Engineer: The target is a LytTR family transcriptional regulator from Staphylococcus, and the binder is a 94-residue minibinder.

Target sequence: MKLRLNIGNAYPEECVSIEGPEMTEEIQQLVSYVDDLGRLTEIKGSIEDDIYFLNVKDIRSFMSLNKKIYAYTRDTEYSVAYRLYELESALPTQFVRISKSEIVNIDAIYKLQLQANGLIRIYFNNIDYTHSSRRYLKMIKERLSL

Starting binder: SSEYAEMSAEQLAAAVAAIEASGTADEETVKQLKQLAEQLQELAEEREPTKEERRLLRRLHHYISILMEDEDFSPESIAQLIKLAKEAIEAMQQ

This is the structural model for those sequences.
């Protein structure tokens, strides 16, 4: 694999170009790495006066509640200083918007259940669950190959 | 403070008003929903919810948000709303 670098004032934005005759496993790994570049790996969460440095892969979901944004790990609720639309664009691709008020980590999904009203119930364990709104059903089904 | 409970009670009351205005639920169902909203409001004013009660209230809050976002007041969606409201109220009455 050849490396070509063009760095200077003529290039106002960073760009990665990957060229080859076919998609290989090594090229797919490079694509995945580039897709996650500049994505959040850690965020600050608060409980009262305490600030925690949260690894985003340990975060199960984000929810808007009374115009405040909360992050949920397995056991804990943290306040975060992000808007949902900022999180949606900044988080790794395993985070999927499921409603106007919630983003979920698809890697934290325990099981899914189709409801009688046509919504999808998303379980994080036997006790904790949420629902996708109708607006987001197609995207969620596609991400989960349903 | 009882931010979760008060907010959930306000949301539930707003959802009940929207369901009533839509004409999709019968009078008995609307009456049941109004009673649940009144019960939740009263409990929210009396005390702070526990961690488990906050979890149930958060689930209720999000479900109401979905119903209002989708404007889908089907019998199945209303039945689930009633179930979630009852679970939160029963937990808070213990």
């Amino acid at each position: 694999m050849k490396l070509r670098l063009n760095i200077g004032n003529a290039y106002p934005e960073e760009c990665v170009s990957i060229e080859g005759p076919e998609m290989t496993e090594e090229i797919q790994q490079l694509v995945s790495y580039v897709d996650d570049l500049g994505r959040l790996t850690e965020i600050k969460g608060s409980i009262e006066d305490d600030i925690y440095f949260l690894n985003v892969k340990d975060i199960r979901s984000f929810m808007s509640l009374n115009k405040k944004i909360y992050a949920y790990t397995r056991d804990t609720e943290y306040s975060v200083a992000y808007r949902l639309y900022e999180l949606e664009s900044a988080l790794p691709t395993q985070f999927v918007r499921i409603s106007k008020s919630e983003i979920v980590n698809i890697d934290a999904i325990y099981k899914l259940q189709l409801q009688a009203n046509g919504l999808i119930r998303i379980y994080f364990n036997n006790i904790d669950y949420t629902h996708s709104s109708r607006r987001y059903l197609k995207m969620i089904k596609e991400r989960l190959s349903l | 403070s009882s931010e979760y409970a008060e907010m959930s009670a306000e949301q539930l009351a707003a959802a009940v008003a929207a369901i009533e205005a839509s004409g999709t639920a019968d009078e008995e169902t609307v009456k049941q929903l109004k009673q649940l909203a009144e019960q939740l409001q009263e409990l929210a004013e009396e005390r702070e919810p526990t961690k488990e009660e906050r979890r149930l209230l958060r689930r209720l809050h999000h479900y109401i948000s979905i119903l209002m976002e989708d404007e889908d007041f089907s019998p199945e969606s209303i039945a689930q709303l009633i179930k979630l409201a009852k679970e939160a109220i029963e937990a808070m009455q213990q």

Where do they meet?

Analyst: Binder helix 3, flanked by helices 1 and 4, lies across target strands bearing M63, E102 and Y129 and reaches a helix bearing R134. All structures and shifts in binding here are computed, with none measured. Each round modifies the template, the best design so far.

Engineer: Round 1 is E3R/R54A/H62N. E3 grazes target N66, R54 pairs with E77, and H62 touches M63, S99, S101, E102 and T130. What happens?

Analyst: Predicted affinity holds level, so the template stays. R3 and A54 make no stable contact. N62 loses target E102 but hydrogen-bonds to the H131 backbone, perhaps compensating.

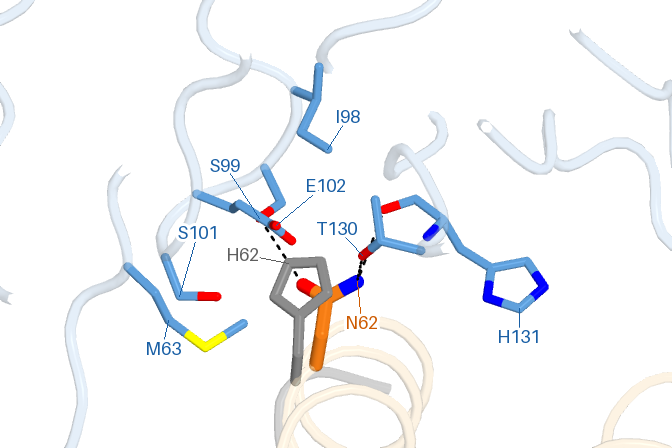
H62N near target S99, E102 and T130, with the old side chain gray, the new orange and target residues blue. The close-ups each come from a single predicted structure, whose polar contacts are dashed; only those that persist from model to model count as bonds in the text.

Engineer: And H61R/E69Y/D70W? H61 rests on target L65, E69 hydrogen-bonds to K100 and S133, and D70 to the R134 backbone.

Analyst: Predicted affinity falls sharply. The variant cannot be placed reliably, so contacts offer no explanation.

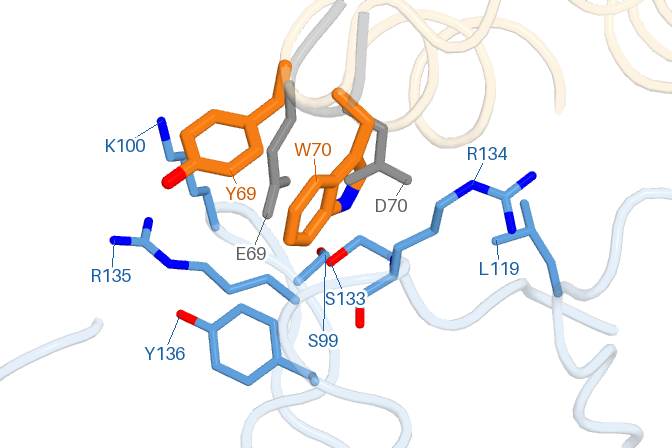
E69Y/D70W laid onto the template's pose, near target K100 and R134.

Engineer: What about H62S/I66T/D70W? Between H62 and D70, I66 lies against target H131 and S133.

Analyst: Predicted affinity is far lower. S62 loses target M63, S99 and S101, T66 trades H131 for L119, and W70 covers S133 through R135 without the backbone bond. Any of these could contribute.

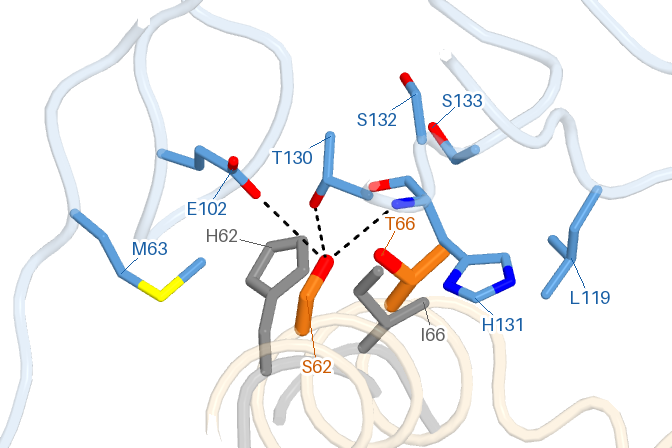
H62S/I66T near target E102, H131 and S133.

Engineer: Q80I replaces a hydrogen bond to target R121. How does it fare?

Analyst: Predicted affinity rises, making this the template. I80 only brushes target Q115, N117 and R121, but binder L84 now meets target Y129, so the benefit may be indirect.

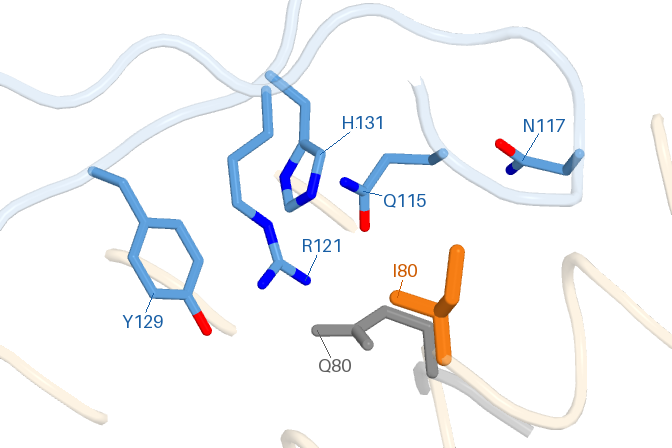
Q80I near target Q115, N117 and R121.

Engineer: And I66V, shortening the side chain against target H131 and S133?

Analyst: Predicted affinity is about the same, and I66 stays. Valine keeps only target S133, suggesting the H131 contact is dispensable here.

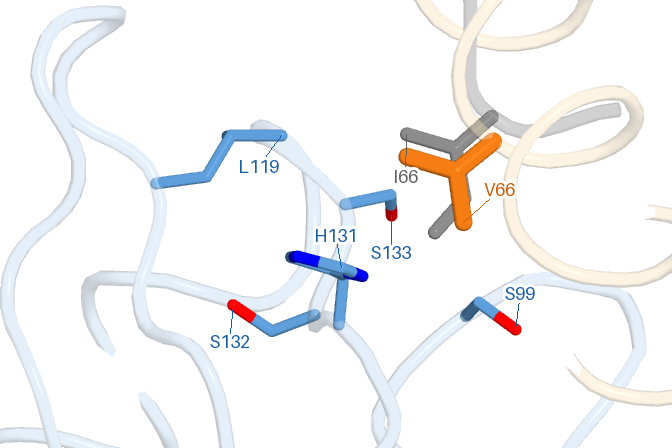
I66V near target H131 and S133.

Engineer: What of E76T, where glutamate leans on target A116 and N117?

Analyst: It lowers predicted affinity. Threonine touches the same residues, leaving the cause unclear.

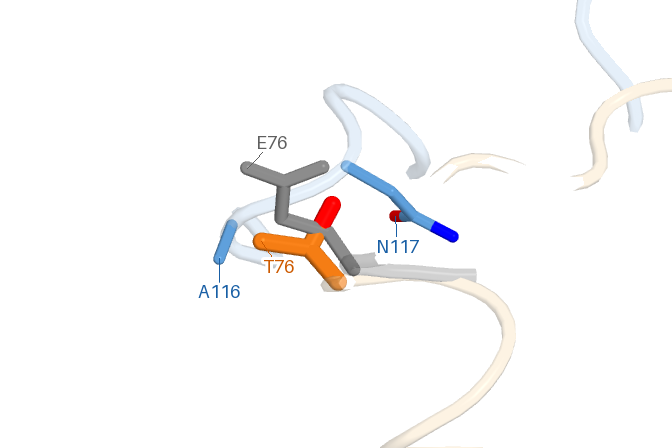
E76T beside target A116 and N117.

Engineer: How about H61F, at the contact with target L65?

Analyst: With predicted affinity essentially unchanged, it is not kept. Phenylalanine also reaches target M63, apparently to little benefit.

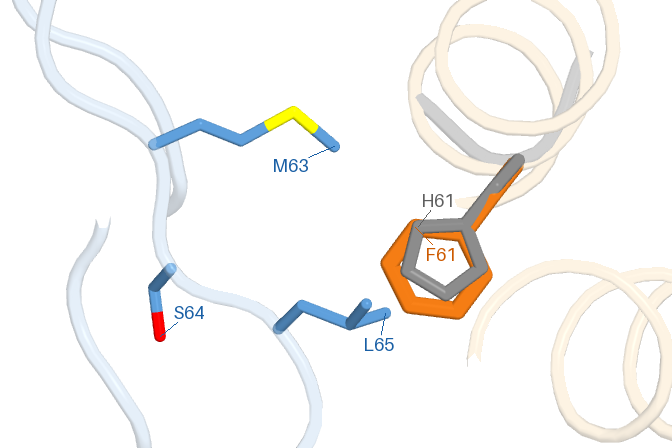
H61F near target M63 and L65.

Engineer: Round 8 is R59Y/E69F/D70E. R59 touches target Y129 and the I127 backbone, while the acids meet K100, S133 and R134. The result?

Analyst: A steep fall in predicted affinity. Y59 engages target D128 and Y129, F69 loses the S133 bond, and E70 forms a salt bridge with R134. Aromatic bulk may fit poorly, but no change is isolated.

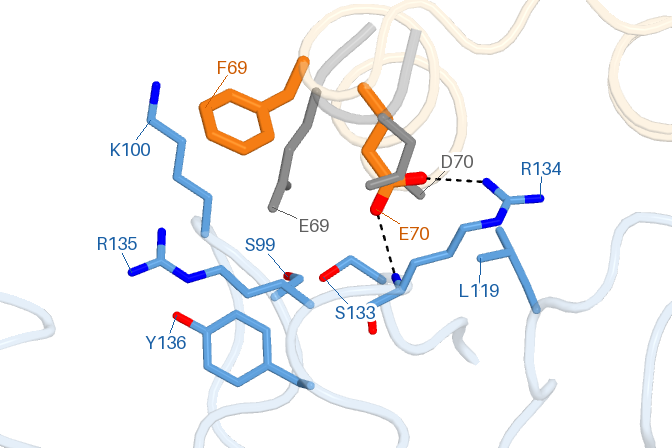
E69F/D70E near target K100, S133 and R134.

Engineer: And R59W alone, at that contact with target I127 and Y129?

Analyst: Predicted affinity is much lower. Tryptophan spreads over target I127 through Y129, and neither it nor binder R55 bonds to the I127 backbone. The large ring probably crowds this spot.

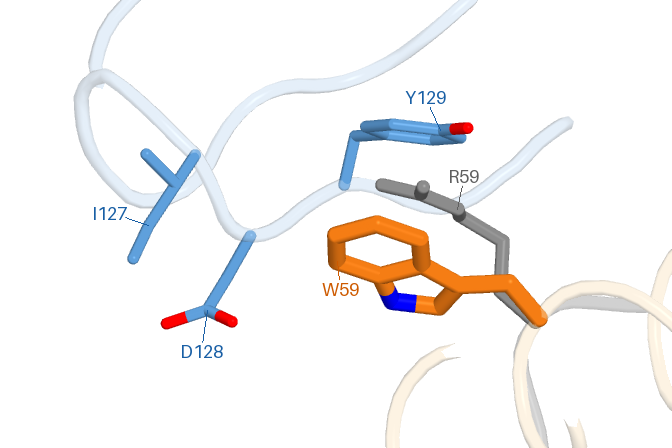
R59W beside target I127, D128 and Y129.

Engineer: What about E53D/R59H/I80Q? E53 has no lasting contact, R59 meets target I127 and Y129, and I80 skims Q115, N117 and R121.

Analyst: Predicted affinity falls. D53 stays unengaged, H59 hydrogen-bonds to target D128 and Y129, and Q80 grazes R121. Undoing Q80I is a plausible cause.

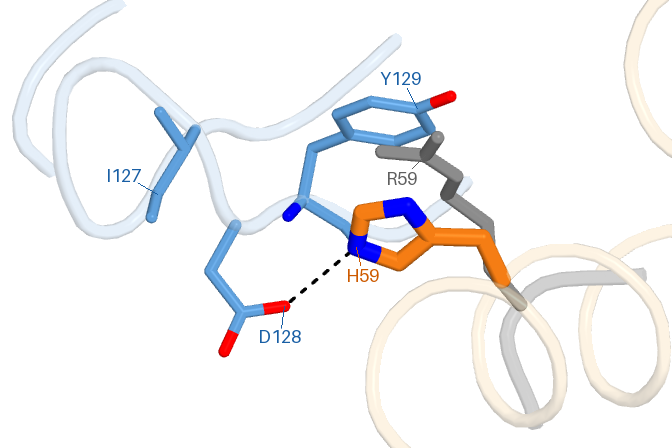
R59H near target I127, D128 and Y129.

Engineer: And R59H by itself, replacing the arginine on target I127 and Y129?

Analyst: Predicted affinity hardly moves, and the template stands. Bonds to target D128 and Y129 may offset the lost I127 bond. That points to I80Q in the previous round.

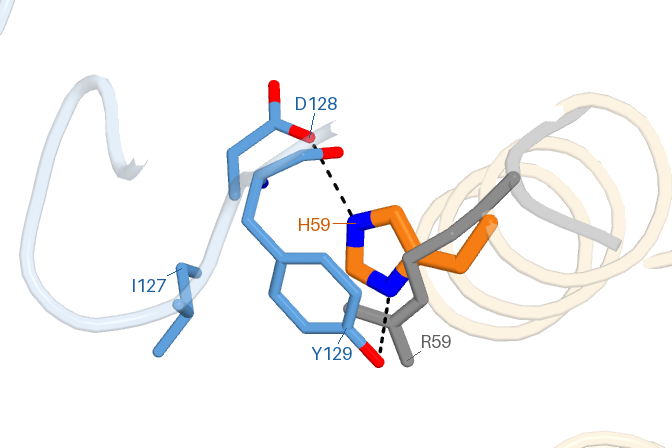
R59H alone, beside target I127, D128 and Y129.

Engineer: How does R59V do at the same contact?

Analyst: Predicted affinity is higher, and V59 joins the template. Valine sits against target Y129, while the salt bridge to target D128 passes from binder R55 to R58. A compact hydrophobic group seems to suit the tyrosine ring.

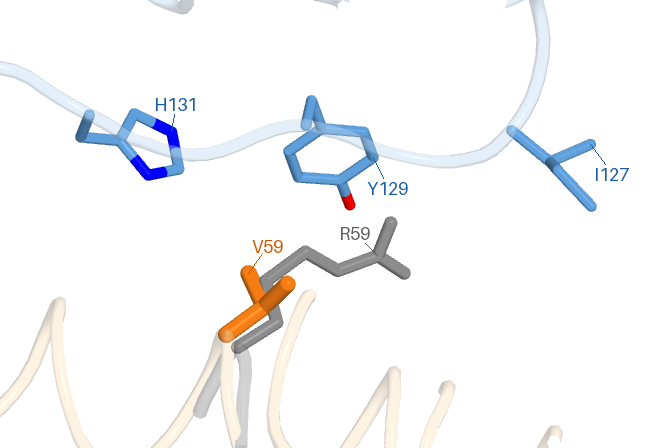
R59V near target I127, Y129 and H131.

Engineer: And H61Y, where histidine touches target L65?

Analyst: Predicted affinity stays level, so H61 remains. Like phenylalanine, tyrosine adds target M63, suggesting extra packing here matters little.

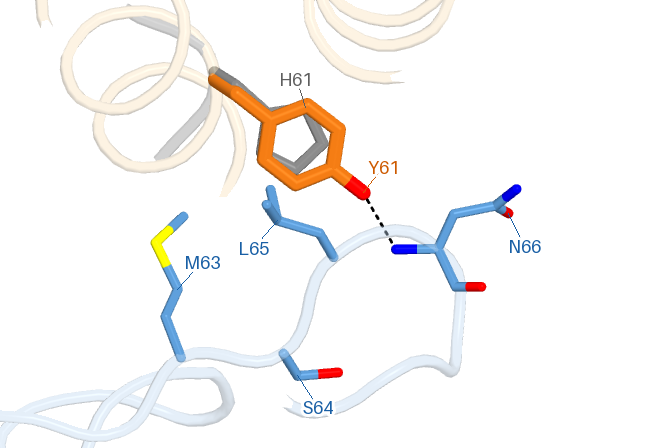
H61Y near target M63 and L65.

Engineer: Round 14 is M7S/V59I/I66V. M7 contacts target L65 and N66, V59 meets Y129, and I66 meets H131 and S133. What follows?

Analyst: Predicted affinity rises, and all three carry forward. S7 hydrogen-bonds to target N66, I59 keeps Y129, and V66 keeps S133. Binder E69 gains bonds to target K100 and S133. I66V alone was neutral, so the other changes or the combination are likelier causes.

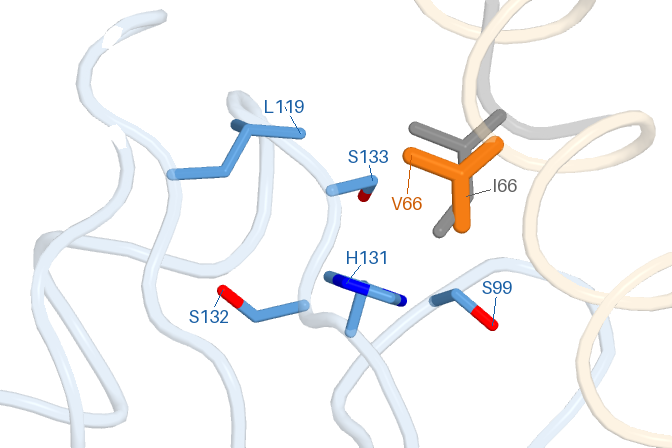
I66V near target H131, S132 and S133.

Engineer: What about E52V/R58L/L84R? E52 has no stable partner. R58 touches target M63 and Y72 and pairs with D128, though close to positive R60. Binder L84 rests on target Y129.

Analyst: Predicted affinity falls a long way. L58 keeps the packing but loses the salt bridge, and R84 bonds to target Y129 while approaching positive R121. Lost attraction and new repulsion may both count.

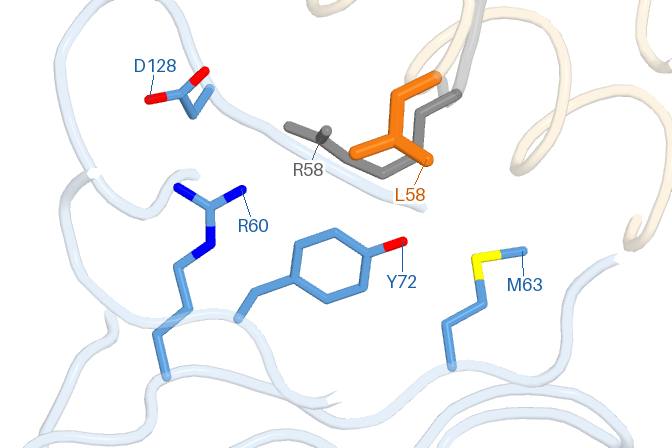
R58L among target R60, M63, Y72 and D128.

Engineer: And R54Q/E69Q/D70N? R54 pairs with target E77, and the acids hydrogen-bond to K100, S133 and R134.

Analyst: Predicted affinity is far lower. Q54 disengages, Q69 merely rests on target K100, and N70 skims L119 and R134. Losing R54 was tolerated in round 1, so neutralizing the acids beside this positive patch is the likelier cause.

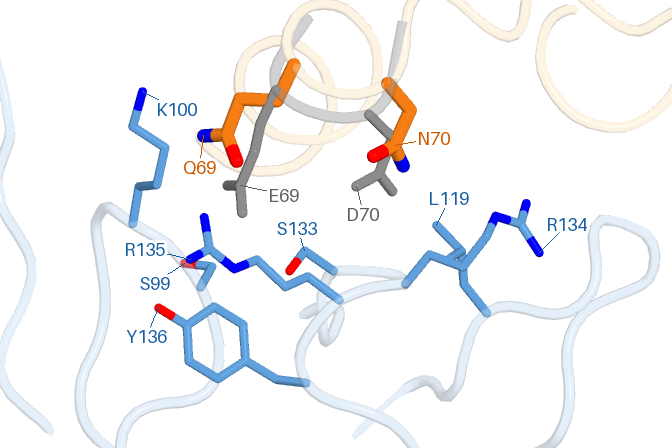
E69Q/D70N near target K100, S133 and R134.

Engineer: How about Y4K/E69D/D72V? Y4 touches target L65 and E77, E69 bonds to K100 and S133, and D72 pairs with R134.

Analyst: There is no clear shift in predicted affinity, so the template stays. V72 loses contact, but K4 pairs with target E77 and D69 with target R135, possibly balancing the losses.

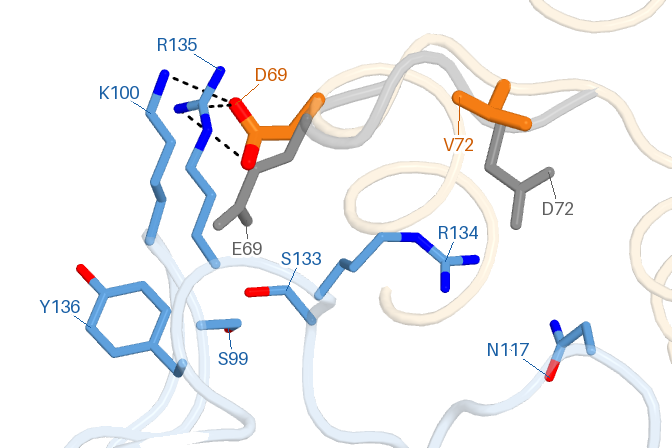
E69D/D72V near target K100, R134 and R135.

Engineer: Which design is best overall?

Analyst: The round 14 template, carrying M7S/R59I/I66V/Q80I, with predicted affinity far higher than at the start.

Its sequence: SSEYAESSAEQLAAAVAAIEASGTADEETVKQLKQLAEQLQELAEEREPTKEERRLLRILHHYISVLMEDEDFSPESIAILIKLAKEAIEAMQQ

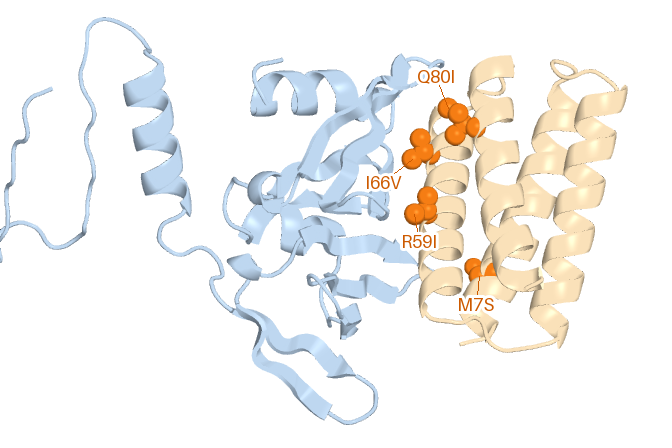
The final complex, target pale blue and binder pale orange, with side chains that differ from the start as orange spheres.

Engineer: What does this target want from a binder?

Analyst: The predictions favor valine or isoleucine at binder position 59 and leucine at 84, both against target Y129, with isoleucine at 80 and glutamate at 76. They also favor keeping binder R58 beside target D128, a hydrogen-bonding histidine or perhaps asparagine at 62, and acids at 69 and 70 facing the target's positive K100, R134 and R135. The evidence for 58, 62, 69, 70 and 84 comes only from combined changes.

Binder position 61 accepts other aromatic rings, and 66 takes isoleucine or valine. The predictions argue against tryptophan at 59 and threonine at 76 and, less certainly, against bulky or neutral replacements at 69 and 70 or a positive charge at 84 near target R121.